The target is a STAS domain-containing protein.

Target sequence: MASGVGVAVVTSQPRSHLWLIEVAGAMGRKIPKSVRHATREALHHHTGPIAFALPEVTACRTTLAEHLLAVHKQRPVVLIAPSPAVLEAIAATDQGIAHLPTFSDLPAALAS
Starting minibinder sequence: MSDGEERRRLYRLLLEAWRRVRRASRRGDAEALERVIEELERAAPRFSERRARVVGMAIRHGESALRRVRERARRRRRRRR

Computed backbone of the complex, before any changes:
């Protein structure tokens, strides 16, 4: 049972050729409205790759991996510093999301 | 080992690995990246199949970072010719 504090999107903004979405906190099966809104904003305003920075996601379910895959169908998705919880969620899906490009930080993602 | 203990060991391993990969990448330190990869490779067999897959993902990330560091070093050598 989570403490009752949900996920808060930290930032959602263009950074060079990427649109960066930073997510922090714990989530259950439902993708928080803040994350869904940030995603819709990125898809509406940006035609290039979307980077999800996930180092501070402390808990999540496979639905997060499914969300990332759904976005990937519309824009190239890259991951920045996915937390162990995120990696476990990705590994638990039997889809190809494990192949998303992953970087240790934003500068590395930008230089790719 | 219990599932809780395995998860805690995995999380500690991965959090430390991410820190080390980021630091080594920023410094262009291929040897540090090689050491992180070797440590992850040694650790993987100690985990259940599912969690070994997670360690494998971290290994691939480290290998990608290593390739990028090596390419930067090669570009620098070509410029100095």
């Amino acid at each position: 049972m989570a403490s009752g504090v949900g996920v808060a999107v930290v930032t959602s903004q263009p950074r060079s050729h990427l649109w960066l979405i930073e997510v922090a906190g714990a989530m259950g099966r439902k993708i928080p409205k803040s994350v869904r809104h940030a995603t819709r904003e990125a898809l509406h305003h940006h035609t290039g790759p979307i980077a999800f920075a996930l180092p501070e996601v402390t808990a999540c379910r496979t639905t997060l991996a499914e969300h990332l895959l759904a976005v990937h169908k519309q824009r190239p998705v890259v991951l920045i510093a996915p937390s162990p919880a995120v990696l476990e969620a990705i590994a638990a899906t039997d889809q190809g999301i494990a192949h998303l490009p992953t970087f240790s930080d934003l500068p590395a993602a930008l230089a790719s | 080992m219990s599932d809780g203990e395995e998860r805690r060991r995995l999380y500690r391993l991965l959090l430390e690995a991410w820190r080390r990969v980021r630091r080594a990448s920023r410094r262009g330190d291929a040897e540090a990246l090689e050491r992180v990869i070797e440590e992850l490779e040694r650790a993987a067999p100690r985990f259940s199949e599912r969690r070994a897959r997670v360690v494998g993902m971290a290994i691939r990330h480290g290998e990608s970072a290593l390739r990028r560091v090596r390419e930067r070093a090669r570009r620098r050598r070509r410029r100095r010719r």

Every statement about binding here is inferred by computation; none is an observation.

### Mutant 1: Leu15, Arg22 and Arg53

This mutant carries phenylalanine in place of Leu15, methionine in place of Arg22 and lysine in place of Arg53. In the starting design, Leu15 and Arg22, both on the binder's first helix, lie against the target's Pro84 and Ser104 respectively, while Arg53 on the third helix only grazes the target's Ala91. With the three replacements on the binder, predicted binding is far down against the working design. The model offers no trustworthy placement for any of the new side chains, so the contacts cannot say which replacement is responsible. The starting design remains the working design.

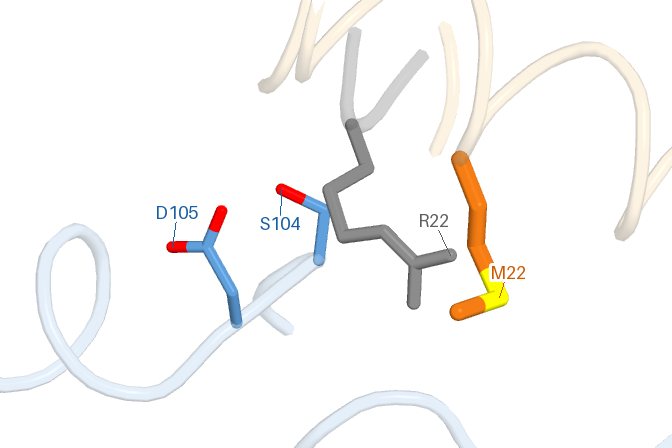
Methionine in place of Arg22, with the old side chain in gray, the new one in orange and the target's Ser104 and Asp105 in blue. Only one of the repeated predictions is pictured each time, with dashes for its possible hydrogen bonds; the text goes by what most predictions agree on, which may be fewer bonds.

### Mutant 2: Val21 and Val54

Threonine stands in place of Val21 and alanine in place of Val54. Val21, on helix 1, makes only slight contact with the target's Ser104; Val54, on helix 3, rests on the target's Leu87 and Glu88. Think of this pair as a large predicted upgrade to binding. Thr21 has no lasting contact with the target, and Ala54 now sits against the target's Ala91. The binder also shifts: its Leu14 reaches the target's Leu87 and its Trp18 reaches Pro55 and Pro84, while Leu10 and Tyr11 give up contacts, including Tyr11's hydrogen bond to Glu88. The smaller side chain at position 54 may permit a closer fit, though the two replacements are not separated. Both are carried forward.

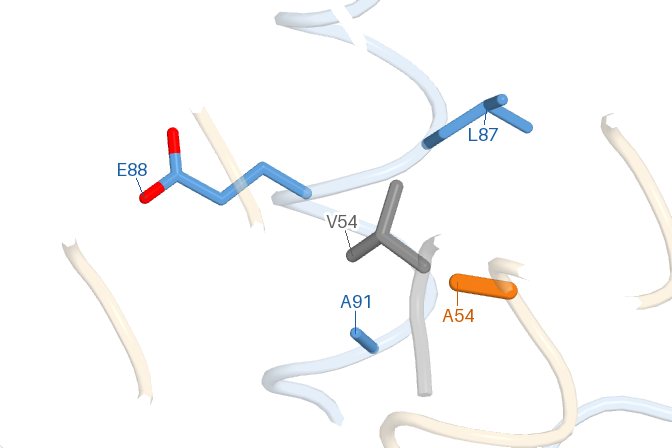
Alanine in place of Val54, beside the target's Leu87, Glu88 and Ala91.

### Mutant 3: Met57, His61 and Ser64

Three helix 3 residues change: leucine in place of Met57, asparagine in place of His61 and alanine in place of Ser64. Met57 packs against the target's Leu87 and Ile90, and His61 against its Ala81 and Ser104. Ser64 touches Phe103 and Ser104 and hydrogen-bonds with Ser104. The interaction made by this triple mutant is predicted to lose a great deal of strength against the working design. Leu57 still finds Ile90 and Ala91, but Asn61 and Ala64 hold no steady contact. The binder moves, and its Trp18 loses Pro55, Ser83 and Pro84, although its Arg51 gains a salt bridge with Glu88. One likely contribution is that alanine cannot replace the serine's side-chain hydrogen bonding. The working design is unchanged.

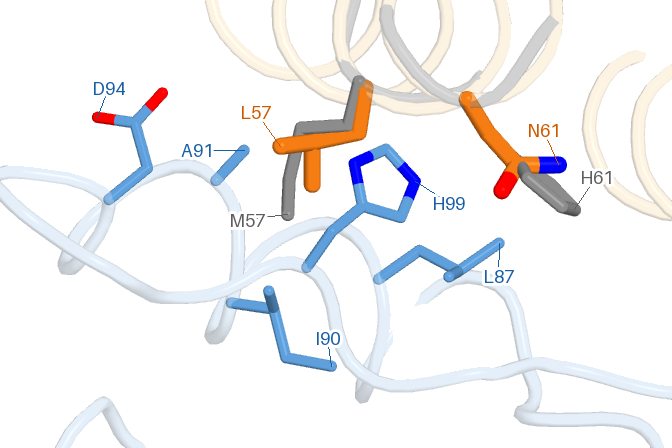
Leucine in place of Met57 and asparagine in place of His61, with the target's Leu87, Ile90, Ala91, Asp94 and His99.

### Mutant 4: Arg46 and Met57

Asparagine is placed at Arg46, on helix 2, and arginine at Met57. Arg46 has no steady contact with the target, whereas Met57 lies on the target's Leu87 and Ile90. There is reason to expect that this pair makes binding to the target much weaker. Neither new side chain receives a reliable position. A plausible reason is that arginine brings charge to a greasy patch that suits methionine, but the change at position 46 is not ruled out. Neither replacement is kept.

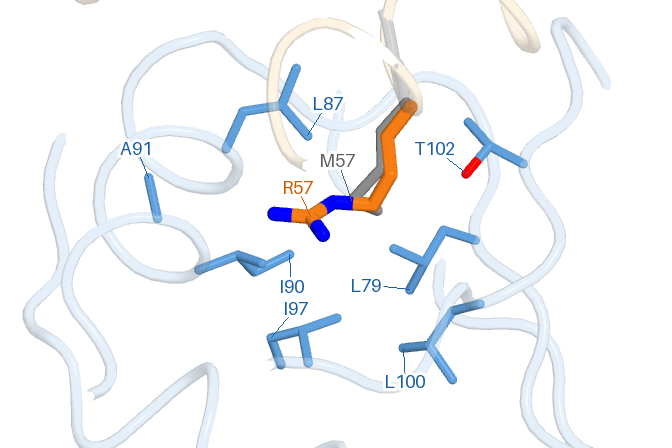
Arginine in place of Met57, laid onto the earlier pose near the target's Leu87, Ile90, Ala91 and Ile97.

### Mutant 5: Leu15 and Ala58

Lysine takes the place of Leu15 and glycine that of Ala58. Leu15 packs on the target's Pro84, and Ala58, on helix 3, just brushes the target's Leu87. With both replacements on the binder, computed binding is far down against the working design. Lys15 keeps only a glancing contact with Pro84, and Gly58 keeps none. The binder's Trp18 leaves Pro55, Ser83 and Pro84 for Pro82, while Leu10 and Arg51 gain contacts with Glu88. A charged side chain is probably a poorer partner for proline than leucine is, though glycine's share is unknown. The working design stands.

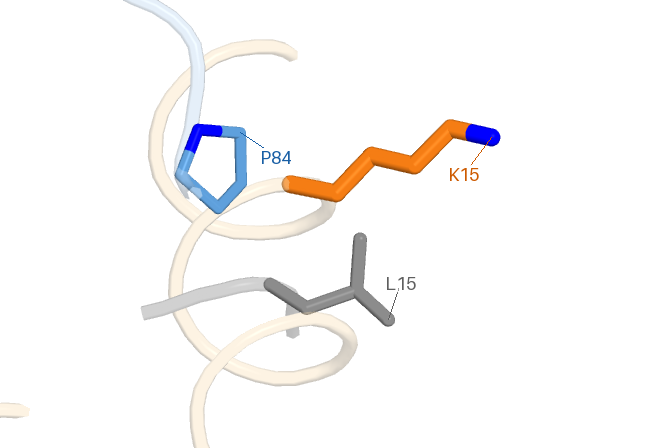
Lysine in place of Leu15, beside the target's Pro84.

### Mutant 6: Leu10

The single change is phenylalanine in place of Leu10, a helix 1 residue that barely meets the target's Ala91. Think of this replacement as a large predicted downgrade to binding in the present design. Phe10 does make contacts, with the target's Pro84 and Glu88, but the binder shifts around it. Tyr11 trades Glu88 for Ala85, Leu14 loses Leu87 and Trp18 loses Pro55, even as Arg51 gains a salt bridge with Glu88. The larger ring may be crowding its neighbours out of better positions. Leu10 is retained.

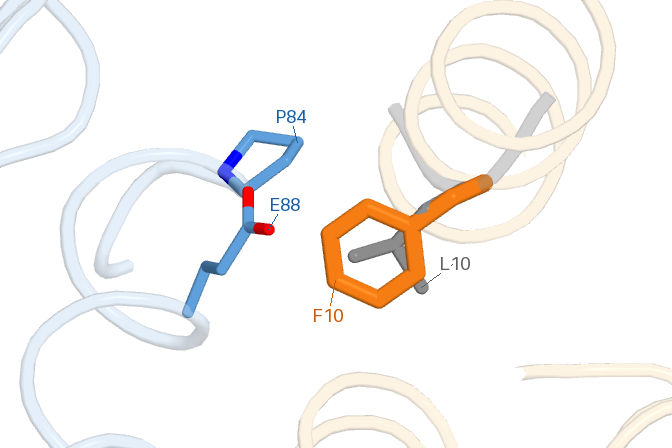
Phenylalanine in place of Leu10, with the target's Pro84 and Glu88.

### Mutant 7: Arg50, to lysine

Lysine replaces Arg50 on helix 3. The arginine packs on the target's Ala91 and Ala92, hydrogen-bonds to the backbone of Ala91 and forms a salt bridge with Asp94. The interaction made by the lysine mutant is predicted to keep the strength of the working design. Lys50 retains the salt bridge but not the other contacts, which suggests that positive charge is the main requirement here. With no clear gain, the working design keeps Arg50.

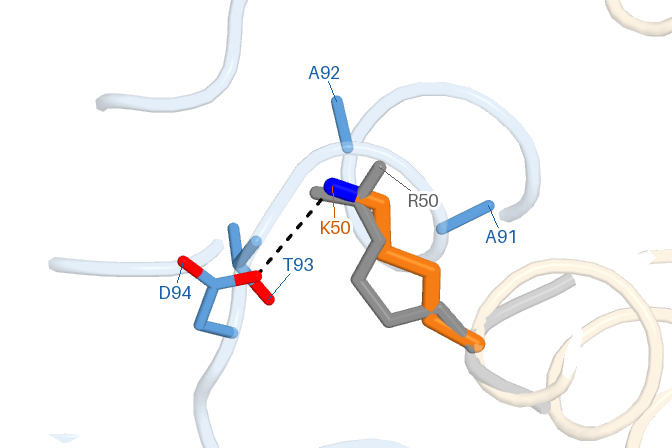
Lysine in place of Arg50, near the target's Ala91, Ala92, Thr93 and Asp94.

### Mutant 8: Arg50, to glutamate

Glutamate now stands in place of Arg50, whose contacts with the target's Ala91, Ala92 and Asp94 are those just described. There is reason to expect that this replacement makes binding to the target much weaker. The model cannot place Glu50 with confidence. The likely reason is charge: glutamate would repel Asp94, where arginine and lysine attract it. Arg50 stays.

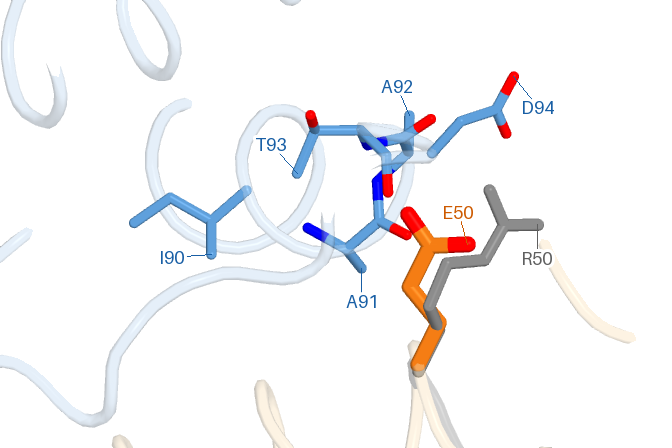
Glutamate in place of Arg50, laid onto the earlier pose near the target's Ile90, Ala91 and Asp94.

### Mutant 9: Arg7, Tyr11 and Trp18

Helix 1 receives lysine in place of Arg7, glutamate in place of Tyr11 and phenylalanine in place of Trp18. Arg7 scarcely reaches the target's Glu88, Tyr11 packs on Pro84 and Glu88, and Trp18 covers Pro55, Ser83 and Pro84. With these three on the binder, modelled binding is far down against the working design. No dependable arrangement emerges for the new side chains. Glutamate at position 11 would place like charge near Glu88, a probable handicap, but the effects of the three remain entangled. None is adopted.

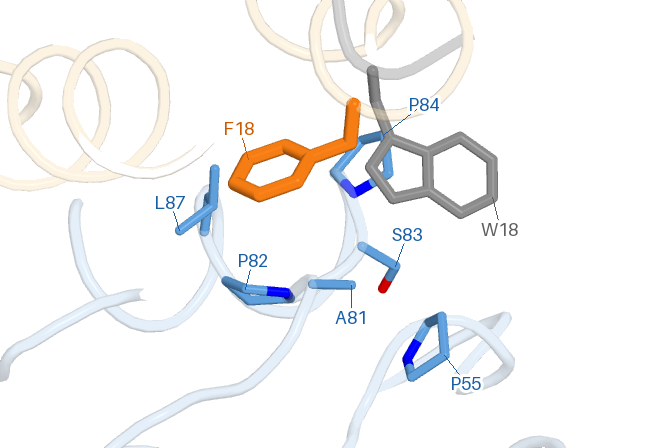
Phenylalanine in place of Trp18, laid onto the earlier pose near the target's Pro55, Ser83, Pro84 and Leu87.

### Mutant 10: Leu14, Ala54 and Ser64

Alanine replaces Leu14, methionine replaces Ala54 and leucine replaces Ser64. Leu14 packs on the target's Pro84 and Leu87, Ala54 on its Ala91, and Ser64 on its Phe103 and Ser104, with hydrogen bonds to the latter. Think of this combination as a large predicted downgrade to binding. The new side chains have no well-defined positions. Leucine cannot make the serine's hydrogen bonds, which may contribute, but this mutant cannot apportion the loss. The working design carries on as before.

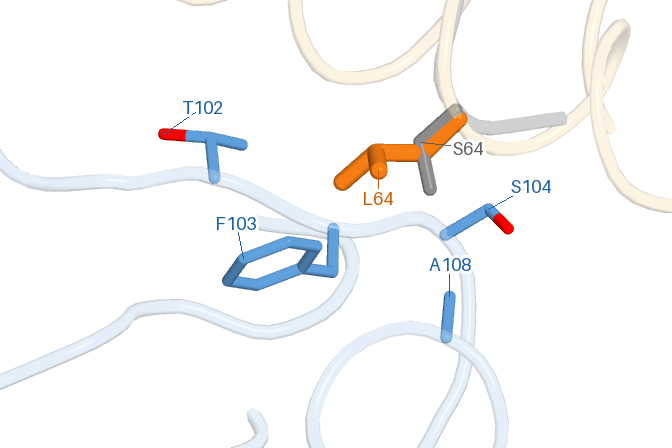
Leucine in place of Ser64, laid onto the earlier pose near the target's Phe103 and Ser104.

### Mutant 11: Arg53, His61 and Arg68

On helix 3, histidine replaces Arg53, tyrosine replaces His61 and tryptophan replaces Arg68. Arg53 packs on the target's His99, and His61 on its Ala81 and Ser104. Arg68 lies against Asp105, Pro107 and Ala108 and forms a salt bridge with Asp105. The interaction made by this mutant is predicted to lose much of its strength against the working design. His53 moves to Ala98, and Tyr61 adds Phe103 to the old contacts. Trp68 keeps only Pro107, and the neighbouring Ser64 loses its contacts with the Ser104 side chain. The uncharged tryptophan cannot replace the salt bridge, a likely part of the cost. All three original residues remain.

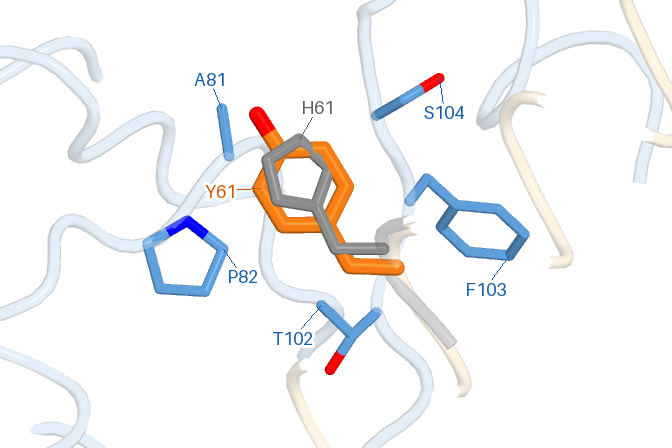
Tyrosine in place of His61, among the target's Ala81, Thr102, Phe103 and Ser104.

### Mutant 12: Leu10, Ala54 and Arg60

The replacements are alanine for Leu10, methionine for Ala54 and leucine for Arg60. Leu10 lightly touches the target's Ala91, Ala54 packs on that same residue, and Arg60, on helix 3, hydrogen-bonds to the backbone of the target's Leu100. There is reason to expect that the trio makes binding to the target much weaker. Again the model commits to no position for the new residues. Leucine lacks the polar group needed for Arg60's hydrogen bond, one possible cause among three changes. The working design is not altered.

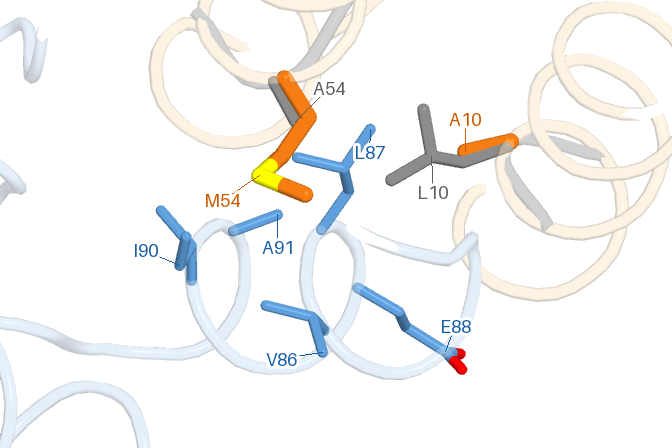
Methionine in place of Ala54 and alanine in place of Leu10, laid onto the earlier pose near the target's Leu87, Glu88 and Ala91.

### Mutant 13: Leu14

Here alanine in place of Leu14 is tested alone. The leucine packs on the target's Pro84 and Leu87. With this one replacement on the binder, expected binding is far down against the working design. Ala14 has no confidently modelled position. Its small side chain probably leaves too little greasy surface for this part of the target, and since nothing else changes, the predicted loss belongs to this replacement. Leu14 is kept.

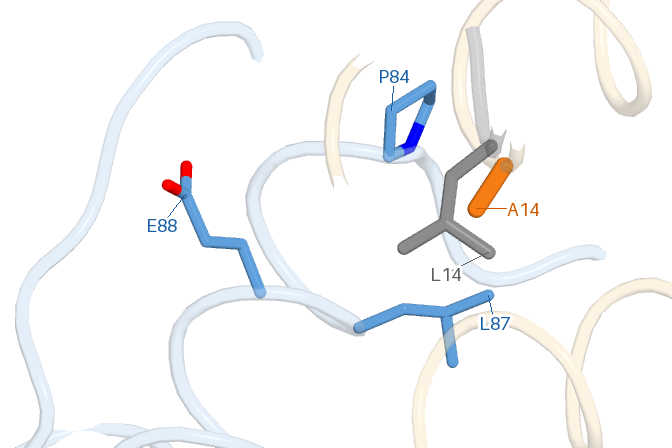
Alanine in place of Leu14, laid onto the earlier pose near the target's Pro84, Leu87 and Glu88.

### Mutant 14: Tyr11

Lysine replaces Tyr11, which packs on the target's Pro84 and Glu88. Think of this replacement as a plain predicted upgrade to binding. Lys11 gives up Pro84 but stays against Glu88, where its positive charge probably suits the acidic side chain, although the model shows no defined salt bridge. Lys11 joins the working design.

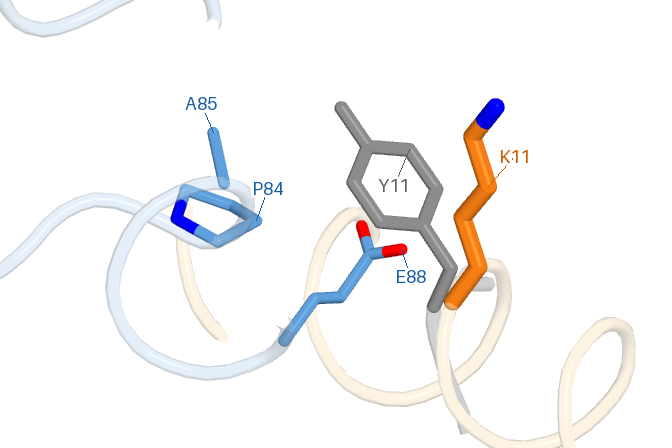
Lysine in place of Tyr11, near the target's Pro84, Ala85 and Glu88.

### Mutant 15: Ala17

Methionine replaces Ala17, a helix 1 residue with no steady contact with the target. The interaction made by the methionine mutant is predicted to keep roughly the strength of the working design. Met17 finds no steady contact either, which fits the absence of a clear effect. Ala17 remains.

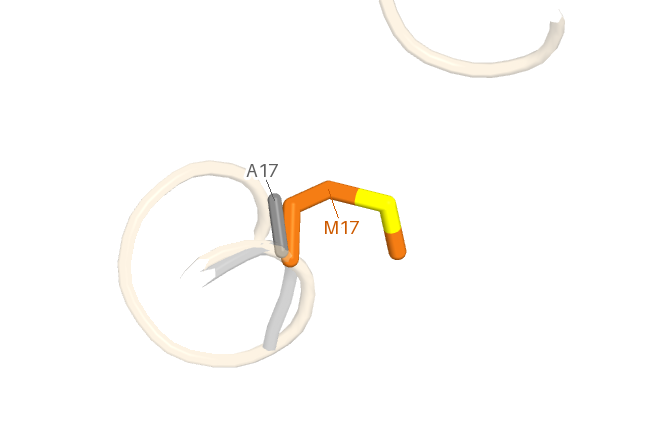
Methionine in place of Ala17, with no target residue close enough to be drawn.

### Mutant 16: Leu10, Arg50 and Arg53

Phenylalanine replaces Leu10, lysine replaces Arg50 and alanine replaces Arg53. Leu10 grazes the target's Ala91, Arg50 hydrogen-bonds to the backbone of Ala91 and Ala92, and Arg53 packs on Ala98. There is reason to expect that the trio makes binding to the target stronger, by a plain margin. Phe10 now packs on Glu88 and Ala91, Lys50 lightly touches Ala91, Thr93 and Asp94, and Ala53 skims Ala98; Leu14 loses Pro84. The broader contact of the aromatic ring may help. Phe10 fared badly alone beside Tyr11, so its setting seems to matter, but whether Lys11, Ala53 or the combination makes the difference is unresolved. All three replacements are carried forward.

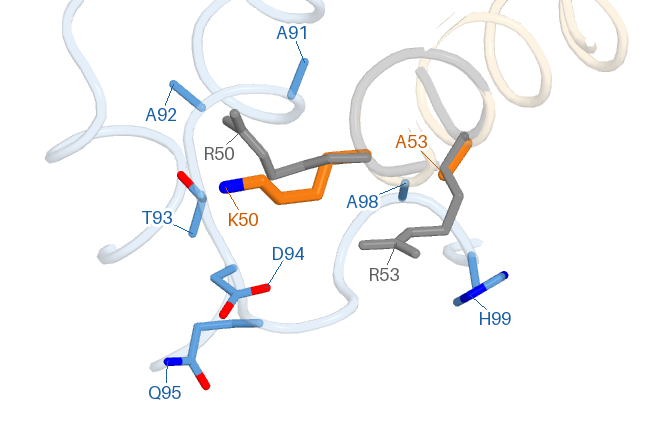
Lysine in place of Arg50 and alanine in place of Arg53, near the target's Ala91, Asp94, Ala98 and His99.

### Mutant 17: Arg60, Ala65 and Arg68

Valine replaces Arg60, leucine replaces Ala65 and phenylalanine replaces Arg68. Arg60 packs on the target's His99 and hydrogen-bonds to the backbone of Ala98 and Leu100. Ala65 barely meets Ser104, and Arg68 packs on Asp105, Pro107 and Ala108 while forming a salt bridge with Asp105. With the trio on the binder, predicted binding is far down against the working design. The new side chains cannot be placed reliably. Two positive charges disappear, and with them the means to form the salt bridge to Asp105, a probable but unisolated cause. The working design is left as it was.

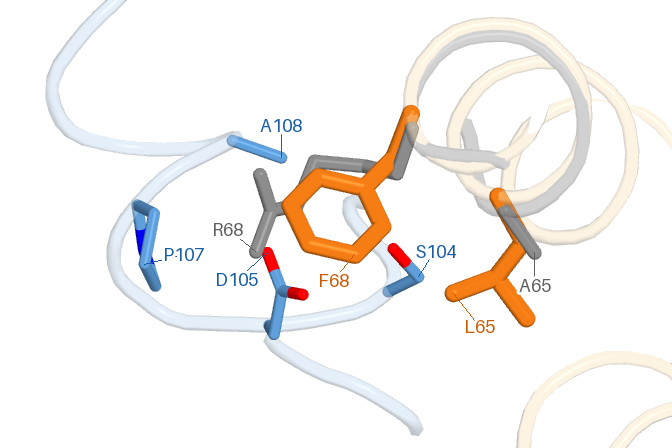
Phenylalanine in place of Arg68 and leucine in place of Ala65, near the target's Ser104, Asp105, Pro107 and Ala108.

### The final design

The best design overall is mutant 16, predicted to bind far better than the starting design. It combines Phe10, Lys11, Thr21, Lys50, Ala53 and Ala54.

Final minibinder sequence: MSDGEERRRFKRLLLEAWRRTRRASRRGDAEALERVIEELERAAPRFSEKRAAAVGMAIRHGESALRRVRERARRRRRRRR

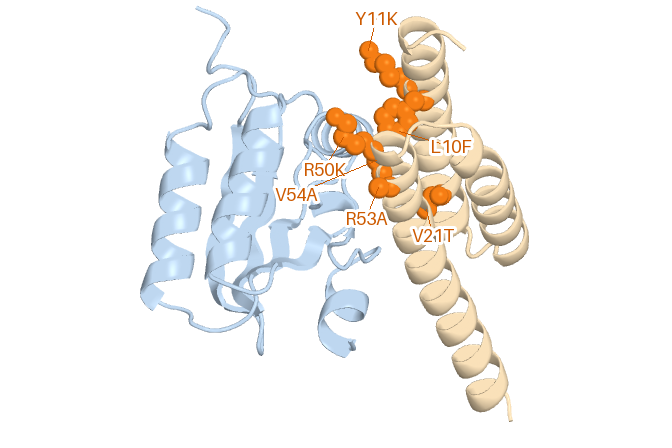
The whole final complex, with the target in pale blue, the binder in pale orange and the side chains that differ from the start as orange spheres.

### What this target wants from a binder

The predictions favor a greasy centre flanked by well-placed polar and positive groups. Leu14 is the clearest case, since alanine alone is costly there. Met57 and Trp18 cover other greasy surface, and Leu15 appears to prefer its original size and character; their replacements fail only in company, so these lessons are less certain. Position 54 seems to favor small alanine, with the same caution.

Charge should answer charge. Facing the target's Glu88, lysine at position 11 improves on tyrosine. Near Asp94, position 50 tolerates arginine or lysine but not glutamate. Arg68, opposite Asp105, and Arg60, at the backbone of Ala98 and Leu100, are best kept, as are His61 and Ser64 around Ser104, although none of these four is tested alone. Phenylalanine at position 10 is favored only in the later setting.

The changes to avoid are a shortened Leu14 and a negative charge near Asp94. Less firmly, the predictions also advise against charge at position 57 and greasy substitutes for the polar residues at positions 60, 64 and 68.